The target is RsfS, a bacterial ribosomal silencing factor that keeps the large ribosomal subunit from joining the small one.

Target sequence: MKNVKNTLNSKHMLSTISNLLSEHHAINITTIDVKQTTSFTDFMLICEGTSQRHIEALVDELIKSPLITVRNKSQNKCKDDLWMVVDCLDVVVHIMHKDARHHYQLEKLWEPI

The starting design was a helical minibinder of 83 residues: GEDEERLERLAIAFMALLMAYSGADSPKELRELLKKIFSKEEIREFLRDFRKAKNSGELTEESLKELKKAFNEFFERFKEKLQ

Predicted structure:
Amino acid sequence: MKNVKNTLNSKHMLSTISNLLSEHHAINITTIDVKQTTSFTDFMLICEGTSQRHIEALVDELIKSPLITVRNKSQNKCKDDLWMVVDCLDVVVHIMHKDARHHYQLEKLWEPI
Amino acid sequence: GEDEERLERLAIAFMALLMAYSGADSPKELRELLKKIFSKEEIREFLRDFRKAKNSGELTEESLKELKKAFNEFFERFKEKLQ
Repeated sequence: MKNVKNTLNSKHMLSTISNLLSEHHAINITTIDVKQTTSFTDFMLICEGTSQRHIEALVDELIKSPLITVRNKSQNKCKDDLWMVVDCLDVVVHIMHKDARHHYQLEKLWEPI
Repeated sequence: GEDEERLERLAIAFMALLMAYSGADSPKELRELLKKIFSKEEIREFLRDFRKAKNSGELTEESLKELKKAFNEFFERFKEKLQ
């Protein structure tokens, strides 16, 4: 069971990640608290890139940032080039083209009860 | 039907999380990794609830909860085997 201080630390990391993605023009950044739904992360952040190249650039910015710890620095192409996932430990980041985002509806899948 | 499509989307969403954790760059690389670190019996056990839902043609809220629980347990073993 995570304590309140751990929750505040992961929220700080969430804010850092969100700001970086916004600075690089990610669209429709949404966060989901998944602490009650899963045991392997605290938050999922879901956002949109406008193209394969933009999605790749957003992943690269997360990987190269000294403020963000990324578990693995490979580009994780979940379903073709239109959806990439980055494990930032307490935050898992989903960067999707709008079509993939509408199809998979991860927000509904992982929403808290 | 709609429940089969939901089940497929769930499976892909689970795969995405395993790929992000392990660094596998594709579903093919992930499948090869899983076969390397898990026995066939372990993979079959994980997939049992998935097959049960698929064979029934119905994805209820109870079966979805069971699939997520099974995935959480599988993910913990996945982490242990990669250490």

The site on the target spanned a strand surface including M44, W83 and V85, a helical stretch from H103 to W110, and loops around F40 and S74. The binder faced it mainly with helices 1 and 4 and the loop after helix 1. All structures and outcomes here were computed, and none was confirmed by experiment.

The first variant changed A to M at position 16 and D to K at position 25. In helix 1, A16 had rested against the target's C78 and W83, while in the loop D25 had hydrogen-bonded to the target's S74. Predicted affinity improved, making this the best design so far. M16 kept both contacts and reached V85, and K25 lay against S74 with a backbone-to-backbone hydrogen bond to K77. Methionine plausibly filled more of the hydrophobic surface, but neither change was tested alone. Both were carried forward.

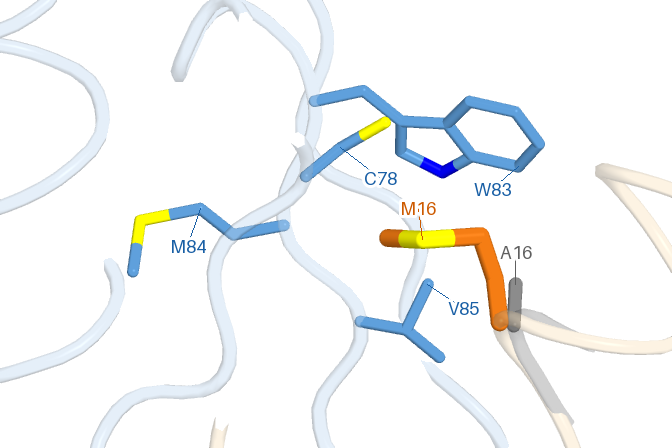
A to M at position 16 near the target's C78, W83 and V85, with the old side chain gray, the new one orange and target residues blue. Only one of the repeated predictions is pictured each time, with dashes for its possible hydrogen bonds; the discussion ignores those that don't recur across predictions.

Next came K to Y at position 68, in helix 4, where the lysine had hydrogen-bonded to the backbone of the target's L109. This variant was predicted to bind far worse. The tyrosine still bonded to L109 and added contacts with T37 and W110, but the binder's F71 lost touch with W110. A rigid ring may have fitted less comfortably here than a slender, flexible lysine.

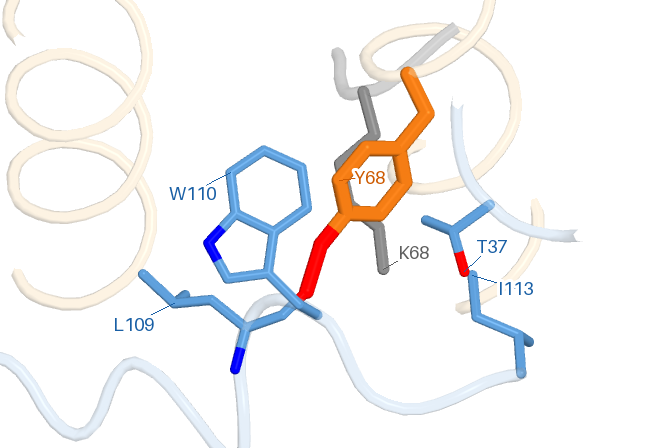
K to Y at position 68, with the target's T37, L109, W110 and I113.

Another variant changed Y to N at position 21, in helix 1. The tyrosine had lain against the target's R71, with a backbone hydrogen bond to the target's N72. Of the two designs, the best so far was by far the better predicted binder. Asparagine retained the backbone bond and added a hydrogen bond to D87, but lost R71. Aromatic rings pair well with arginine, and the new polar contact apparently could not compensate.

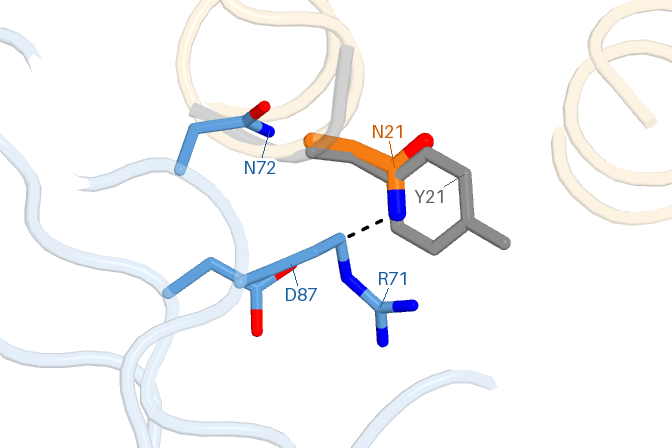
Y to N at position 21, with the target's R71, N72 and D87.

R to M at position 9 replaced a helix 1 arginine that touched the target's H103 and Y104 and hydrogen-bonded to the H103 backbone. According to the model, this likely diminished binding greatly. Methionine touched only Y104, the binder shifted on the target, and the binder's I12 and F71 lost contacts with Y104 and W110, respectively. Methionine's side chain cannot donate a hydrogen bond, so an anchor had probably been removed.

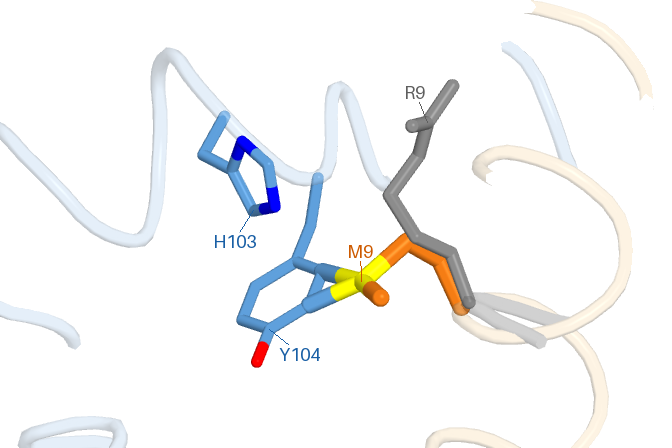
R to M at position 9, with the target's H103 and Y104.

A to N at position 24 altered a loop residue that had only grazed the target's N76. Predicted affinity worsened sharply. The asparagine found no lasting partner, while the binder's I12 gained the target's W83 and its F71 lost W110. These contacts do not explain so large a drop, though a bigger side chain might have disturbed the loop.

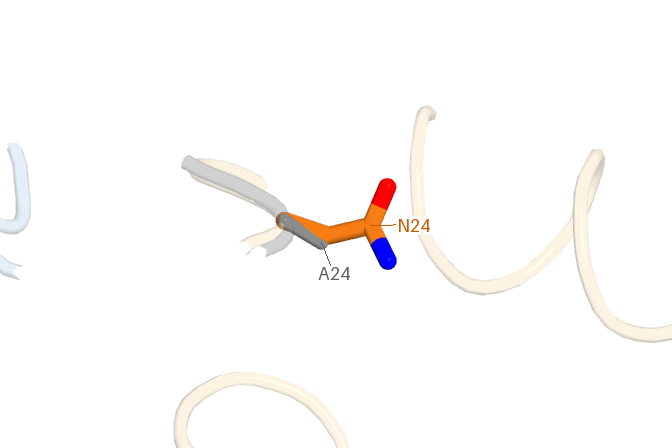
A to N at position 24, with no target residue close enough to be drawn.

In helix 1, I to L at position 12 changed a residue that had leaned on the target's Y104. The variant was expected to bind worse. Leucine kept Y104 and also reached C78 and W83, so a wider reach did not mean a better design. Its different branching may have fitted less well beside the binder's M16, which already covered those two residues.

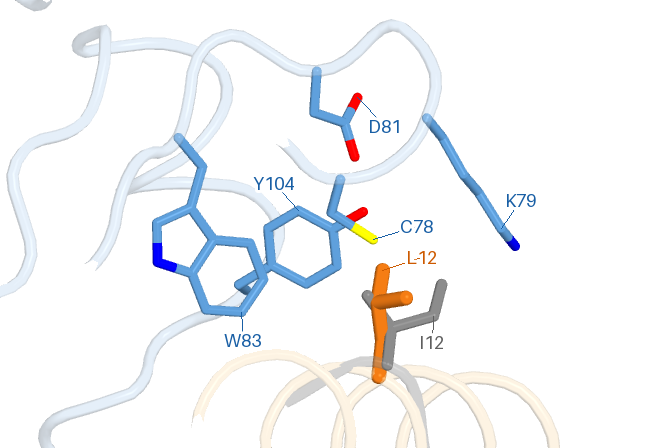
I to L at position 12, with target residues including C78, W83 and Y104.

F to L at position 71 shrank a helix 4 residue that had contacted the target's F40 and W110. Neither this variant nor the best design so far was clearly the better predicted binder, so the change was not kept. Leucine only brushed F40, but the binder's L10 picked up W110, its F14 moved from W110 to F40, and its N72 bonded to the S39 backbone. This rearrangement may have made up for the missing ring.

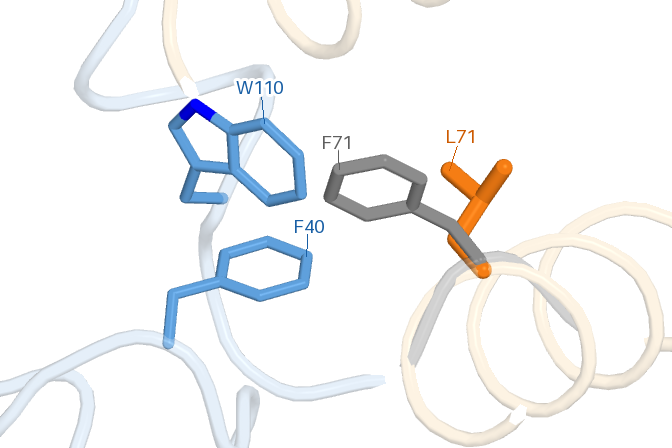
F to L at position 71, with the target's F40 and W110.

L to I at position 10 changed the helix 1 residue lying against the target's L109. The model indicated that this likely enhanced binding, and the variant became the best design so far. Isoleucine touched the same partner, and the only new feature was that the binder's R6 came near the target's K108, a pairing of like charges that should not help. A closer fit to L109 is possible, but the contacts do not account for the gain.

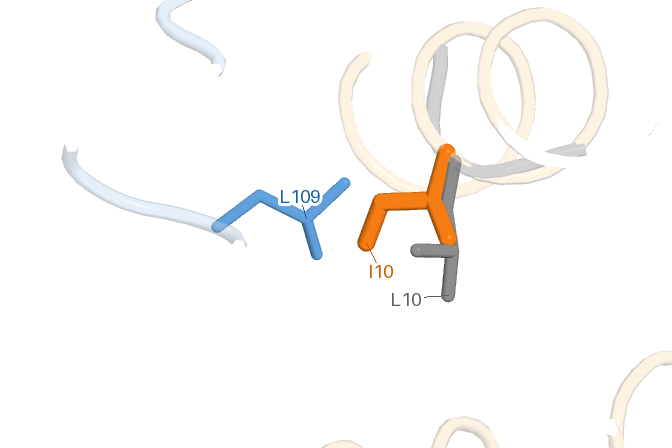
L to I at position 10, with the target's L109.

With I10 carried forward, the next variant changed E to K at position 58, a loop residue with no persistent target contact. Predicted affinity was maintained, and the change was not adopted. The lysine also stayed clear of the target, which probably explains why reversing the charge mattered so little. The binder's R6 moved away from the target's K108 without evident benefit.

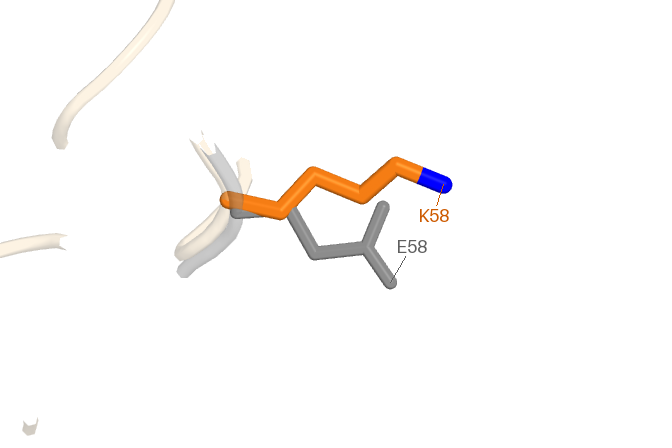
E to K at position 58, with no target residue near enough to show.

R to E at position 31 reversed a charge in helix 2, where the arginine had no regular partner on the target. This variant was predicted to bind about as well and was set aside. Glutamate made no lasting contact either, consistent with a position outside the interface.

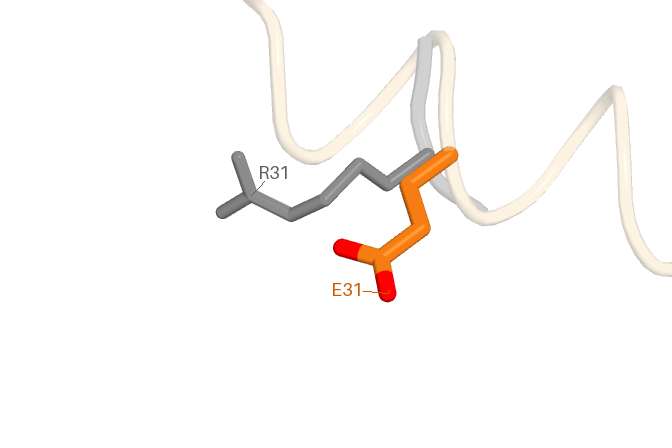
R to E at position 31, with no target residue within drawing range.

K to Y at position 68 was then tried on the design carrying I10, in which the lysine both bonded to the target's L109 backbone and touched W110. The best design so far was much the stronger predicted binder of the two. Tyrosine kept both interactions, and the binder's I12 gained the target's W83, but its F71 again lost W110. Since leucine at position 71 had given up W110 at little cost, that loss was perhaps a symptom of poor fit more than its cause.

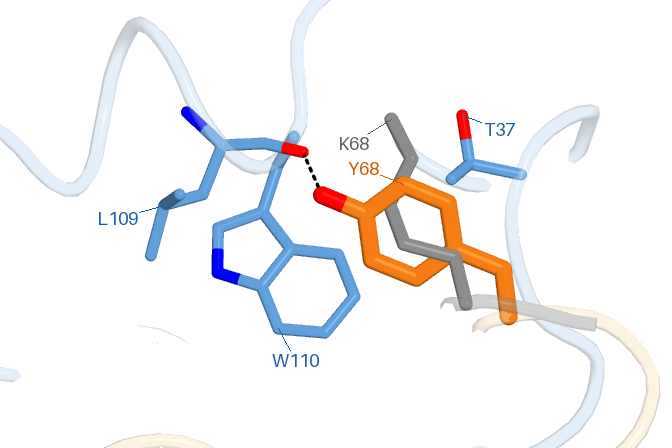
K to Y at position 68, beside the target's T37, L109 and W110.

N to Y at position 72 replaced a helix 4 asparagine that, in this design, hydrogen-bonded to the backbone of the target's S39. By the model's account, this likely diminished binding. Tyrosine spread across T37, T38, F40 and W110, but the hydrogen bond disappeared, as did the contact between the binder's K68 and W110. The target's loop seemed to suit a small polar partner better than a bulky ring.

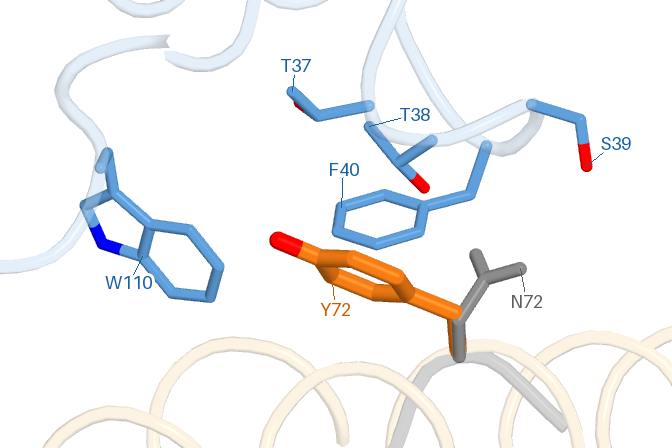
N to Y at position 72, with the target's T37, T38, S39, F40 and W110.

L to I at position 17 altered a helix 1 residue nestled among the target's F40, M44 and W110. Predicted affinity held about level, and the leucine stayed. Isoleucine lost M44 but kept both aromatic partners, suggesting that hydrophobic contact with those rings mattered more than exact shape.

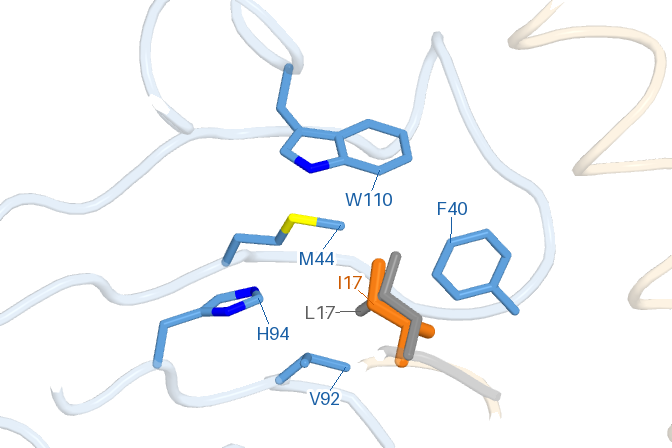
L to I at position 17, with target residues including F40, M44 and W110.

One variant changed F to M at both positions 71 and 75 in helix 4. Both rings had touched the target's F40, and F71 had also touched W110. The variant was predicted to bind far worse. M71 kept only W110, M75 kept F40, and the binder's F14 lost W110. New contacts from the binder's E61 and L64 to the target's P112 suggested that this side of the interface had settled differently, though the variant alone could not show which change was responsible.

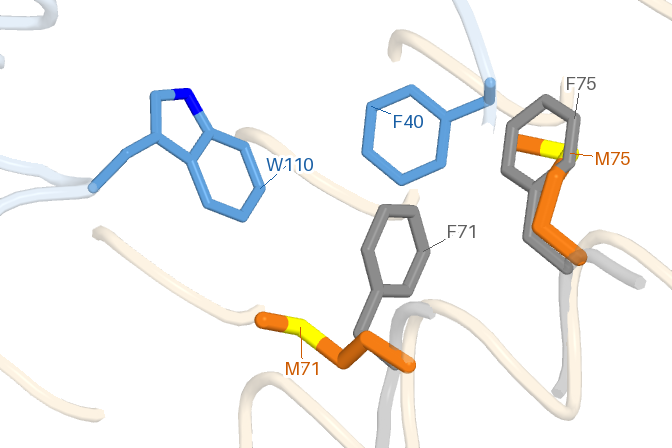
F to M at positions 71 and 75, with the target's F40 and W110.

F to M at position 75 was then made alone, replacing just that ring against the target's F40. Neither design had a clear edge in predicted binding, so phenylalanine was retained. Methionine preserved the F40 contact and seemed an adequate hydrophobic substitute. The earlier drop therefore probably arose from methionine at position 71 or from removing both rings together.

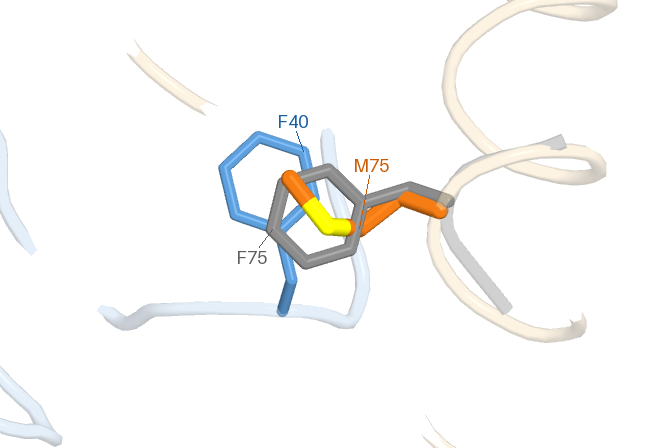
F to M at position 75, with the target's F40.

R to K at position 9 revisited the arginine that bonded to the target's H103 backbone and lay against H103 and Y104. The model suggested essentially no effect on binding, and arginine remained. Lysine reproduced all these interactions. Set beside the methionine result, this implied that the position needed a long, positively charged hydrogen-bond donor, and that either residue could serve.

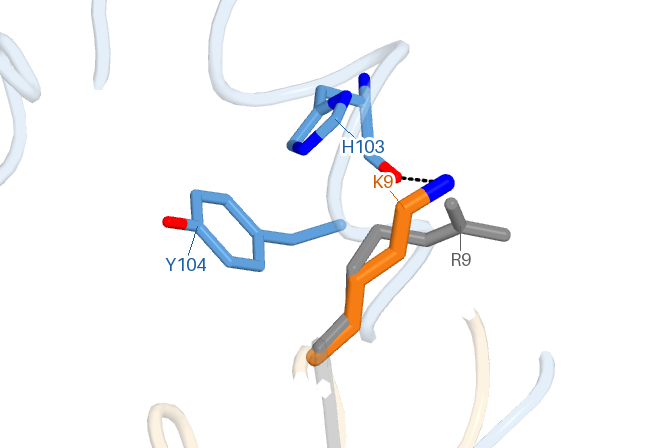
R to K at position 9, with the target's H103 and Y104.

Another variant combined R to K at position 6 with K to Y at position 68. The binder's R6 had sat near the target's K108, and its K68 had engaged the L109 backbone and W110. Predicted affinity fell steeply. K6 made no lasting contact, while Y68 kept both interactions and reached I113, and the binder's F71 once more lost W110. Tyrosine was the likely cause, having twice produced a similar drop alone; the effect of K6 could not be separated.

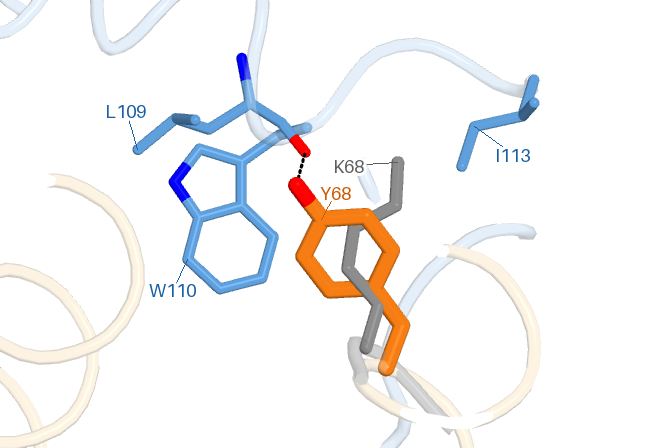
K to Y at position 68, with the target's L109, W110 and I113.

The best design overall carried L to I at position 10, A to M at position 16 and D to K at position 25. It was predicted to bind far better than the starting design, with a confidently modelled interface.

Final sequence: GEDEERLERIAIAFMMLLMAYSGAKSPKELRELLKKIFSKEEIREFLRDFRKAKNSGELTEESLKELKKAFNEFFERFKEKLQ

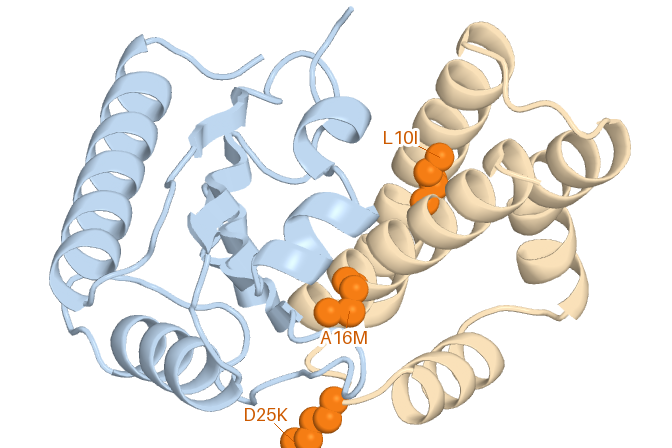
The whole final complex, with the target pale blue, the binder pale orange and the side chains that differ from the start as orange spheres.

For this target, the predictions favor a hydrophobic center bordered by hydrogen bonds to the target's backbone. Binder positions 14, 17, 71 and 75 covered the target's F40 and W110 with large nonpolar side chains. Isoleucine at 17, leucine at 71 and methionine at 75 were each tolerated, but methionine at both 71 and 75 was not. Isoleucine was preferred to leucine at 10, against the target's L109, and at 12, against Y104. Methionine at 16, over C78, W83 and V85, was favored together with lysine at 25, beside S74.

Around that center, the predictions favor arginine or lysine at binder position 9 for the target's H103 backbone, tyrosine at 21 for its R71, lysine at 68 for its L109 backbone and asparagine at 72 for its S39 backbone. Charge at binder positions 31 and 58 mattered little. They argue against methionine at 9, asparagine at 21 or 24, and tyrosine at 68 or 72, where touching more of the target did not make a better predicted binder.